# Shaping a minibinder against a DinB family protein

The target is a DinB family protein from Bacilli, and the binder is a 66-residue minibinder.

Target sequence: MMYRKVEDFIQEWKQESQLTLSVLQSLTDEKLGQAIEEGHNTLGWLGWHLTTSPVFFVGQLGLNLNVDLANKQPSSASVIKDSYDRVSKALLNAVEQVNSDAFMEEELEALGATLTKGAMLRLLLNHQAHHRGQMIVLLRQAGLTVPGLYGPTKEQSR

Starting binder sequence: DLNLDFMDVDIDLFKGYKKFDAQAGTAAFDLFSEKFGLNKNDPKHNKAAIKFGEYVKKEYIKKFGN

Here is the predicted structure of the unmutated complex.
């Protein structure tokens, strides 16, 4: 699957990045080391990976996010969250400068394959959702608030 | 250029893919990020991540075919 319209990606990214921010808002400095078990990826690593991987994906499209990020994983949960907010907004700004849906049909060589730029952006969204799901499990193990517990019930009562 | 050693990569981590496609390439990017960290302010780091993915694809095809 691939995006064919720039506006479809913009709308989905706005929605999906807010879900990721809600997960990052639950992080604490003390629990950044939480993993499924020793030797596996931690909440801190996953949060930072979600923050920095869009720069890699989008950079291969020829778009520059123009965002300032720490050189390595921060020890502060709030810095991870604030950095993600800046990256997510920078990504929207960069994609909003694309003035034609033809962009989505352009091909590139990346990730060991030939794919369209629309397909690359779909992979970015799937990759974000994949790692966000890993974080949900770790938030529960850490005893932290899990957003999405308010899914159907919260949405029905709001 | 970064002087990174790719030779210790366990290619069996990729045996569940039926071919080396963009999903396998994304997994190689994640593996690179785990092994060498993420530094978005260094263009040499991004080049190394791309080179790592190319190396993994080559070793995948050598071991499993495509």
């Amino acid at each position: 699957m691939m995006y064919r319209k720039v506006e479809d990606f913009i709308q989905e990214w706005k929605q999906e990045s807010q879900l990721t921010l809600s997960v990052l808002q639950s992080l604490t400095d003390e629990k950044l080391g939480q993993a499924i078990e020793e030797g596996h990826n931690t909440l801190g690593w996953l949060g930072w990976h979600l923050t920095t991987s869009p720069v890699f994906f989008v950079g291969q499209l020829g778009l520059n996010l123009n965002v300032d990020l720490a050189n390595k994983q921060p020890s502060s949960a709030s810095v991870i969250k604030d950095s993600y907010d800046r990256v997510s907004k920078a990504l929207l700004n960069a994609v909003e400068q694309v003035n034609s849906d033809a962009f989505m049909e352009e091909e590139l060589e990346a990730l060991g394959a030939t794919l369209t730029k629309g397909a690359m952006l779909r992979l970015l969204l799937n990759h974000q959702a994949h790692h966000r799901g890993q974080m949900i499990v770790l938030l529960r193990q850490a005893g932290l608030t899990v957003p999405g517990l308010y899914g159907p019930t919260k949405e029905q009562s709001r | 250029d970064l002087n990174l050693d790719f030779m210790d990569v366990d290619i069996d981590l990729f045996k569940g893919y039926k071919k080396f496609d963009a999903q396998a390439g994304t997994a190689a990017f994640d593996l690179f990020s785990e092994k060498f960290g993420l530094n978005k302010n260094d263009p040499k780091h991004n080049k190394a991540a791309i080179k790592f993915g190319e190396y993994v694809k080559k070793e995948y095809i050598k071991k499993f075919g495509n």

The site on the target is mostly helical. It offers a polar histidine cluster (H49, H127, H131), aromatic side chains (W45, F56, F57), and loops carrying N41, V67 to N71, L111 and G112.

All structures and outcomes here are computed predictions, not measurements. Each design is made from the running best and compared with it, beginning with the starting binder. Mutations carry forward only where stated.

## A22K+D30T

Is there any binding benefit from A22K+D30T? None: the pair is a large predicted liability.

In the binder's second helix, A22 grazes target L111, A113, L115 and L123, while D30 hydrogen-bonds to target H49, H127 and H131. The variant cannot be placed reliably on the target. A charge beside leucines or the loss of the carboxylate could be responsible, and this design cannot separate them.

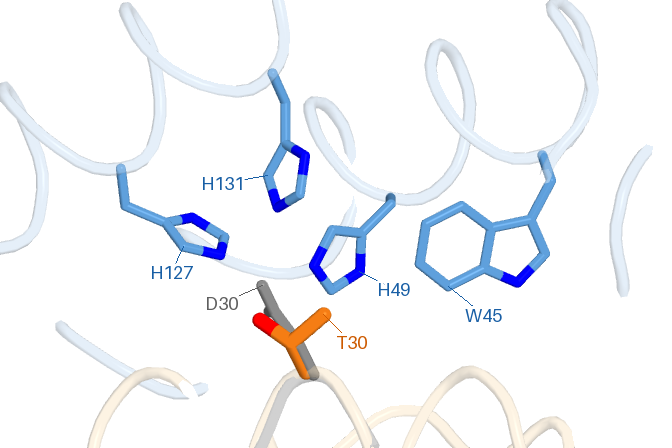
D30T is overlaid on the earlier pose, with the old side chain gray, the new one orange, and target W45, H49, H127 and H131 blue. Throughout, dashed lines are the polar contacts of just the one model drawn; the text follows the consensus of the predictions, so the two can differ.

## I50V

If the running best acquires I50V, which way would binding move? Probably nowhere; the prediction stays flat.

Binder I50, in the third helix, rests against target F56, and the smaller valine does too, which may be all that is needed. Elsewhere, binder N41 loses its hydrogen bonds to target N71 and the L69 backbone, while binder N39 gains one to N71.

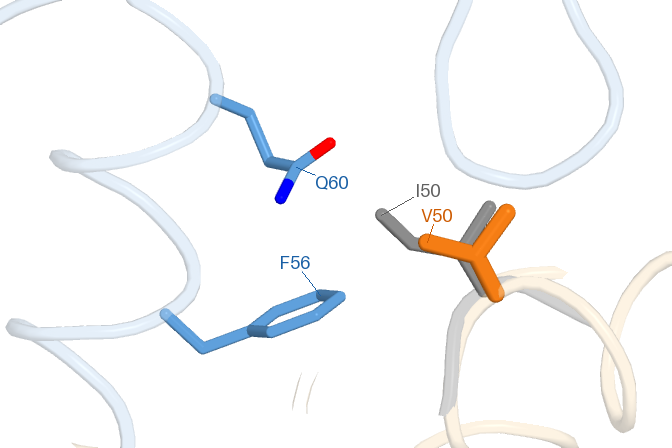
I50V is shown with target F56 and Q60.

## D30H

Does D30H make this a better binder? No, it is predicted to make a far worse one.

Binder D30 offers the target's histidine cluster a compact, negatively charged hydrogen-bond acceptor. With histidine there, no dependable binding arrangement emerges. A bulkier, mostly neutral ring probably cannot reproduce the carboxylate's bonds.

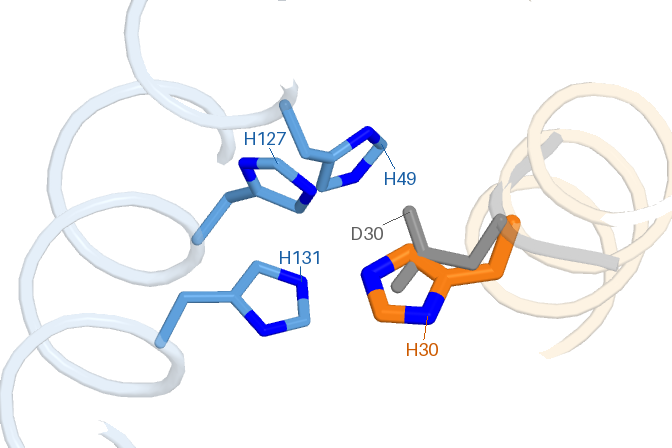
D30H is shown with target H49, H127 and H131.

## G25V

Does binding gain anything from G25V? No, the mutation carries a heavy predicted cost.

Binder G25, in the second helix, only brushes target L111. Valine packs against that leucine, and binder A22 and N46 gain contacts with target L123 and F56, respectively. However, packing is lost between binder F20 and target G112, binder D30 and target H127, and binder K40 and target L69. The added bulk seems to shift how the binder sits.

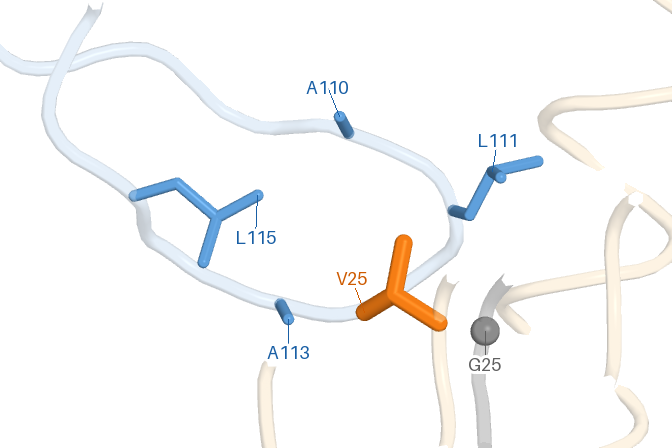
G25V is shown with target A110, L111, A113 and L115.

## G25L+N39S

Where would binding go with G25L+N39S? Sharply downward, according to the prediction.

Binder G25 lies just within reach of target L111, and binder loop residue N39 lightly touches target N71. The variant has no trustworthy pose. Crowding at position 25 would agree with the valine result, although N39S may contribute.

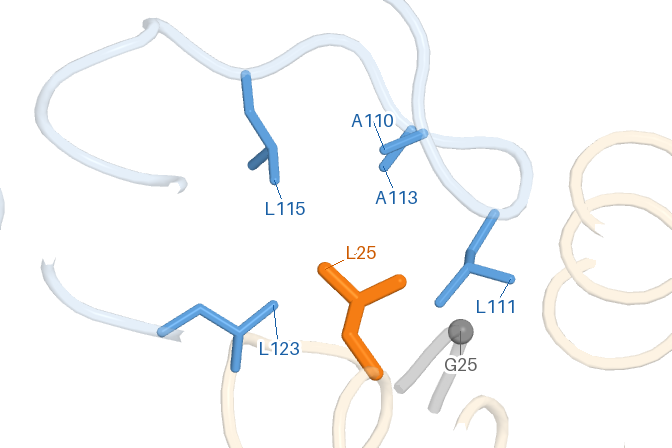
G25L is shown with target A110, L111, A113, L115 and L123.

## D30S

Is the binder any better with D30S? No, it is predicted to be much worse.

Serine at binder position 30 keeps the hydrogen bond to target H49 but loses those to H127 and H131, and some binder loop contacts rearrange. Since serine is small, crowding is an unlikely explanation. A neutral hydroxyl apparently cannot span the histidines as aspartate does.

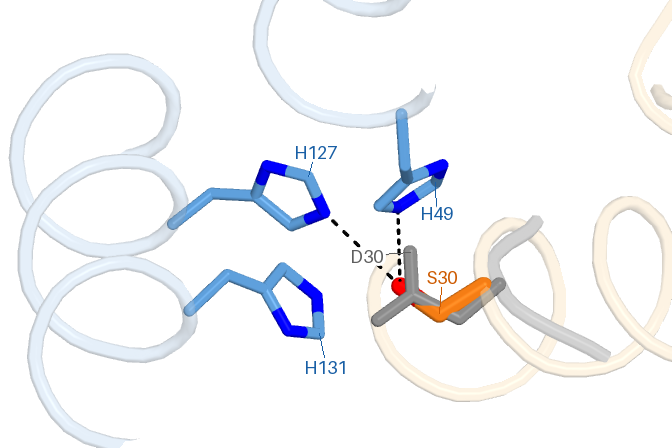
D30S is shown with target H49, H127 and H131.

## S33D

Does S33D bring any binding benefit? Yes, a predicted benefit.

Binder S33, a helical turn beyond D30, only skims target W45 and H49. Aspartate packs against both and hydrogen-bonds to H49, so its extra reach plausibly extends the polar patch around D30. S33D is carried forward into the running best.

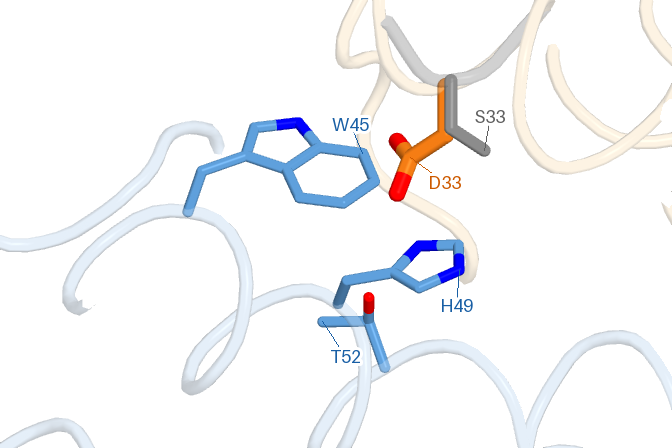
S33D is shown with target W45, H49 and T52.

## E34Y+N41F

If the running best takes on E34Y+N41F, how would binding respond? It is expected to fall steeply.

Binder E34, in the second helix, hydrogen-bonds to target N41 and lies against target W45. The binder's own N41, in a loop, now bonds to the backbone of target V67. With both turned aromatic, no reliable complex is modelled. Lost hydrogen bonds or added bulk could explain this, but neither mutation can be singled out.

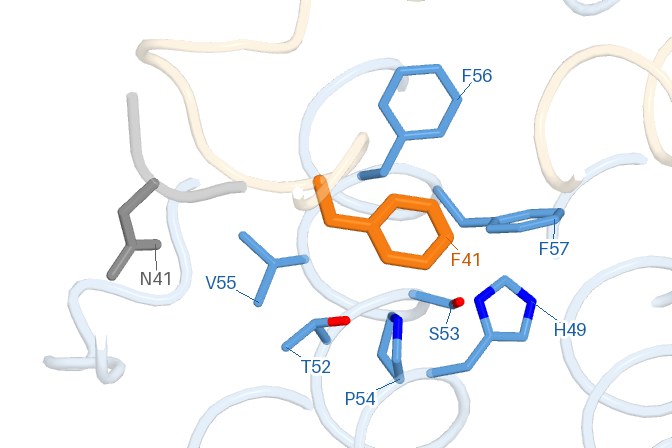
Binder N41F is overlaid on the earlier pose, with target H49 and T52 through F57.

## N46V+G53I

Does N46V+G53I make this a better binder? Yes, in the prediction it does.

Both positions lie in the binder's third helix, where N46 hardly reaches target F56 and G53 has no consistent contact. V46 now packs against F56, and I53 meets both F56 and target L111. Covering more hydrophobic surface is the likely gain, though the credit belongs to the pair. Both mutations join S33D in the running best.

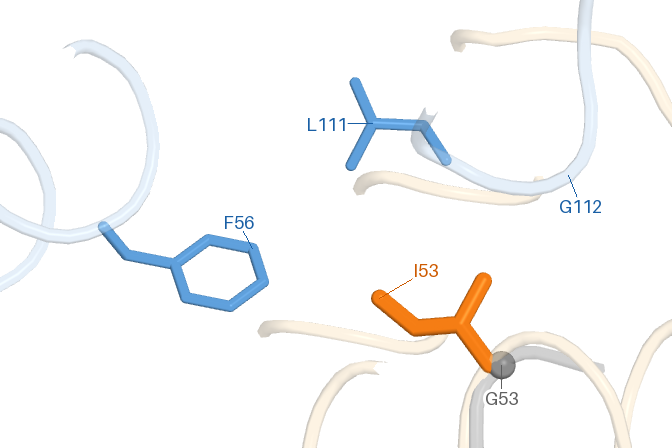
G53I is shown with target F56, L111 and G112.

## D33R

Is any binding benefit expected from D33R? No benefit, and no harm.

Arginine at binder position 33 keeps the packing and hydrogen bond with target H49, gives up target W45, and adds a bond to target T52. Elsewhere, binder D30 gains packing against target H127 while binder I53 loses target F56. Since opposite charges fare alike, reaching H49 may matter more than charge. The running best keeps D33.

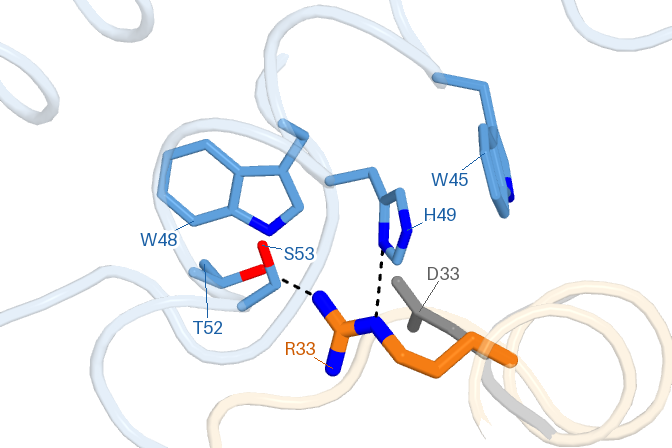
D33R is shown with target W45, W48, H49, T52 and S53.

## F29T

In which direction would F29T move binding? Downward, the prediction says.

Binder F29 extends from the second helix to nestle among target H49, S53, F56 and F57. Threonine retains only the F56 contact, and probably leaves empty much of the space that the ring fills.

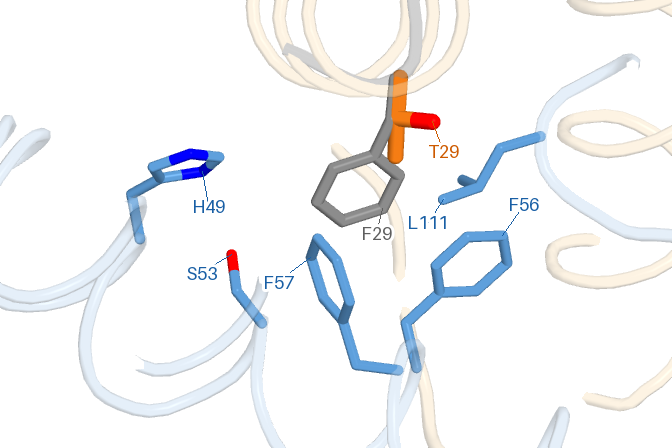
F29T is shown with target H49, S53, F56, F57 and L111.

## I50E

Does I50E improve the binder? No, its predicted binding is about the same.

In the running best, binder I50 touches target F56 and Q60. Glutamate still lies against F56 and makes a hydrogen bond to Q60. Together with I50V, this suggests a tolerant position where quite different side chains can supply the F56 contact.

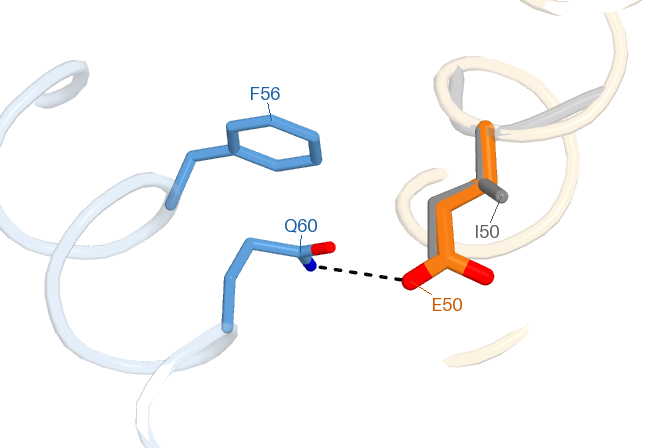
I50E is shown with target F56 and Q60.

## T26S

Is there a binding advantage to T26S? None is predicted, nor any penalty.

Binder T26, in the second helix, leans on target H127, whereas serine contacts target L123 instead. One modest contact appears to compensate for the other, making threonine's methyl group dispensable.

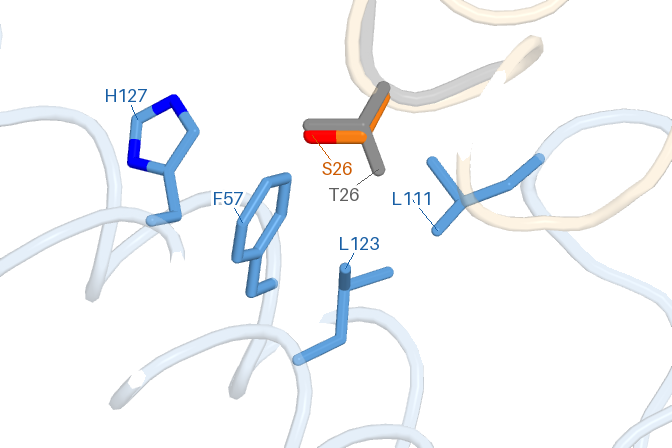
T26S is shown with target F57, L111, L123 and H127.

## K40P

Suppose the running best acquires K40P: which way does binding go? Upward, by the prediction.

Binder K40, in the loop between the second and third helices, contacts target V55 and L69 and hydrogen-bonds to the backbone of target V67. Proline gives up that bond, keeps V55 and L69, and adds target T52. Its compact ring may suit this largely nonpolar patch and may also stiffen the loop. K40P is carried forward.

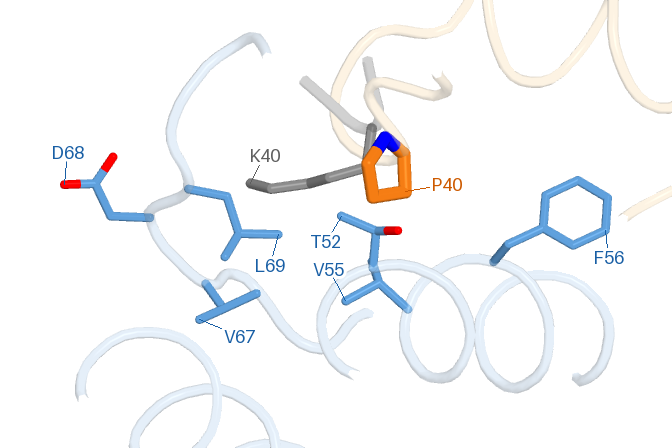
K40P is shown with target T52, V55, F56, V67, D68 and L69.

## E34M

Does E34M make for a better binder? No, the computed outcome is essentially unchanged.

Methionine at binder position 34 loses glutamate's hydrogen bond to target N41 but still packs against that residue and target W45. A side chain long enough to lie along both may count for more than the bond. The running best keeps E34.

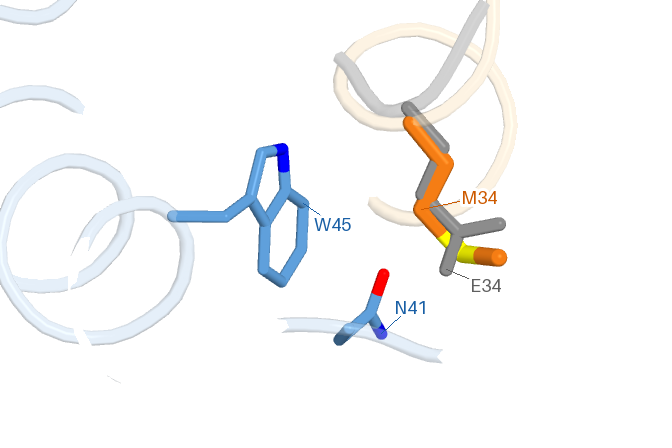
E34M is shown with target N41 and W45.

## G25E+E34D

Does binding benefit from G25E+E34D? Not at all; the predicted loss is large.

Binder E25 presses against target L111, which glycine scarcely touches. The shorter binder D34 keeps target W45 but loses target N41. Binder F20, L38 and N39 also lose their respective contacts with target G112, F56 and N71, although binder N41 gains hydrogen bonds to target N71 and the L69 backbone. Crowding at position 25 again fits, but E34D may share the blame.

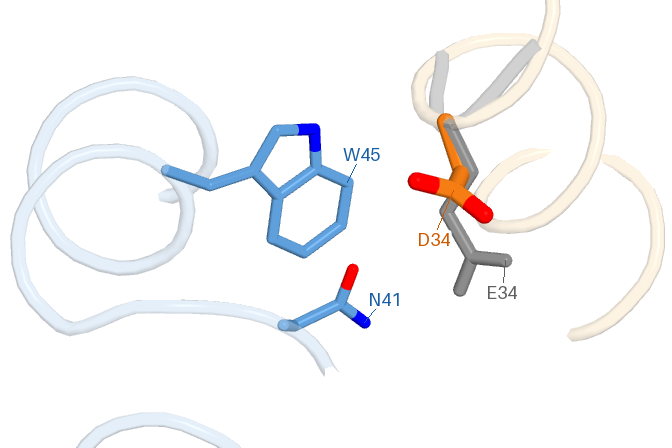
E34D is shown with target N41 and W45.

## F29D+E34D

Which way would F29D+E34D send binding? Far downward, as modelled.

Binder F29 sits among target H49, S53, F56 and F57, and binder E34 reaches target N41 and W45. The variant finds no convincing placement. Putting a charge in the ring's largely aromatic surroundings is probably costly, in line with the loss from F29T, but the effect of E34D is not isolated.

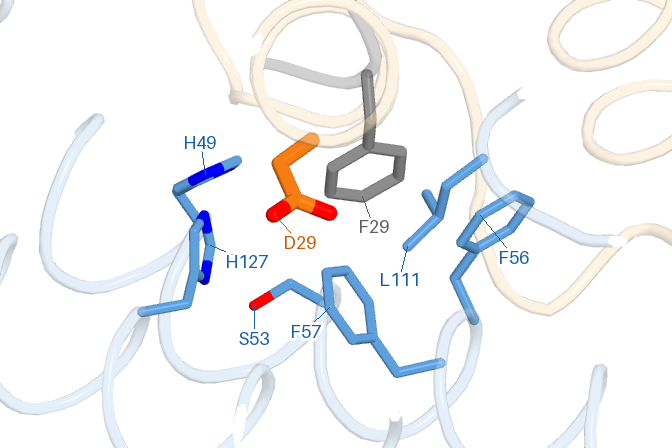
F29D is overlaid on the earlier pose, with target H49, S53, F56, F57, L111 and H127.

## A22Y+N41M

Is this a better binder with A22Y+N41M? No, it is predicted to bind about as well.

Binder Y22 turns alanine's glancing contacts into packing against target L111, L115 and L123. Binder M41 trades a hydrogen bond to the target V67 backbone for packing against V67 and L69, while binder P40 loses L69. Gains and losses may cancel, but the contacts do not settle why. Neither mutation is kept.

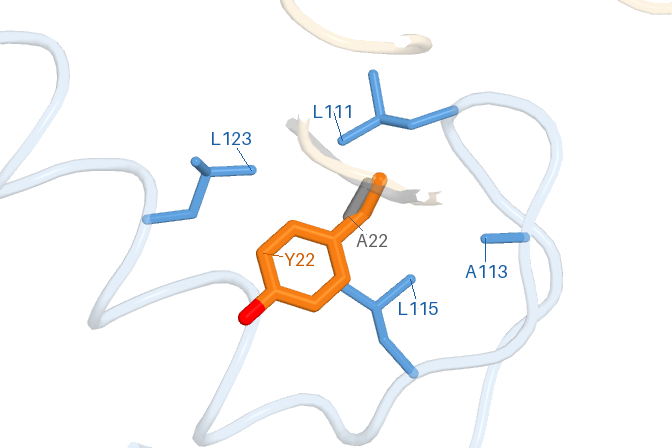
A22Y is shown with target L111, A113, L115 and L123.

## The resulting design

The best design overall carries S33D+K40P+N46V+G53I. Its predicted binding is far better than that of the starting binder, and its interface is modelled with confidence.

Final binder sequence: DLNLDFMDVDIDLFKGYKKFDAQAGTAAFDLFDEKFGLNPNDPKHVKAAIKFIEYVKKEYIKKFGN

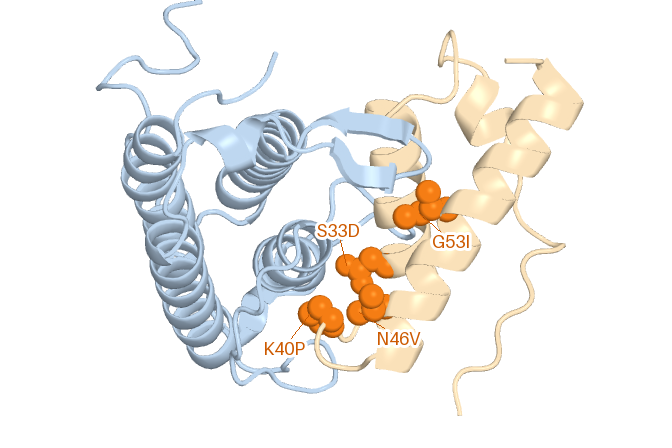
The whole final complex shows the target in pale blue and the binder in pale orange, with side chains that differ from the start as orange spheres.

## What this target wants from a binder

The predictions favor a second helix with aspartate at binder position 30, bonding to target H49, H127 and H131, and phenylalanine at 29, filling the space beside target F56 and F57. Binder position 33 does well with a polar side chain that reaches target H49, whether aspartate or arginine. Position 34 accepts the long side chains of glutamate or methionine against target N41 and W45.

Around this core, the predictions favor nonpolar packing: proline at binder position 40 against target T52, V55 and L69, and valine at 46 together with isoleucine at 53 over target F56 and L111. Binder positions 26 and 50 tolerate the substitutions tried, as do 22 and 41 in the form of A22Y+N41M.

They argue against replacing binder D30, putting a small polar residue in place of F29, or adding bulk at G25, where the helix passes close to target L111 and glycine appears to fit best.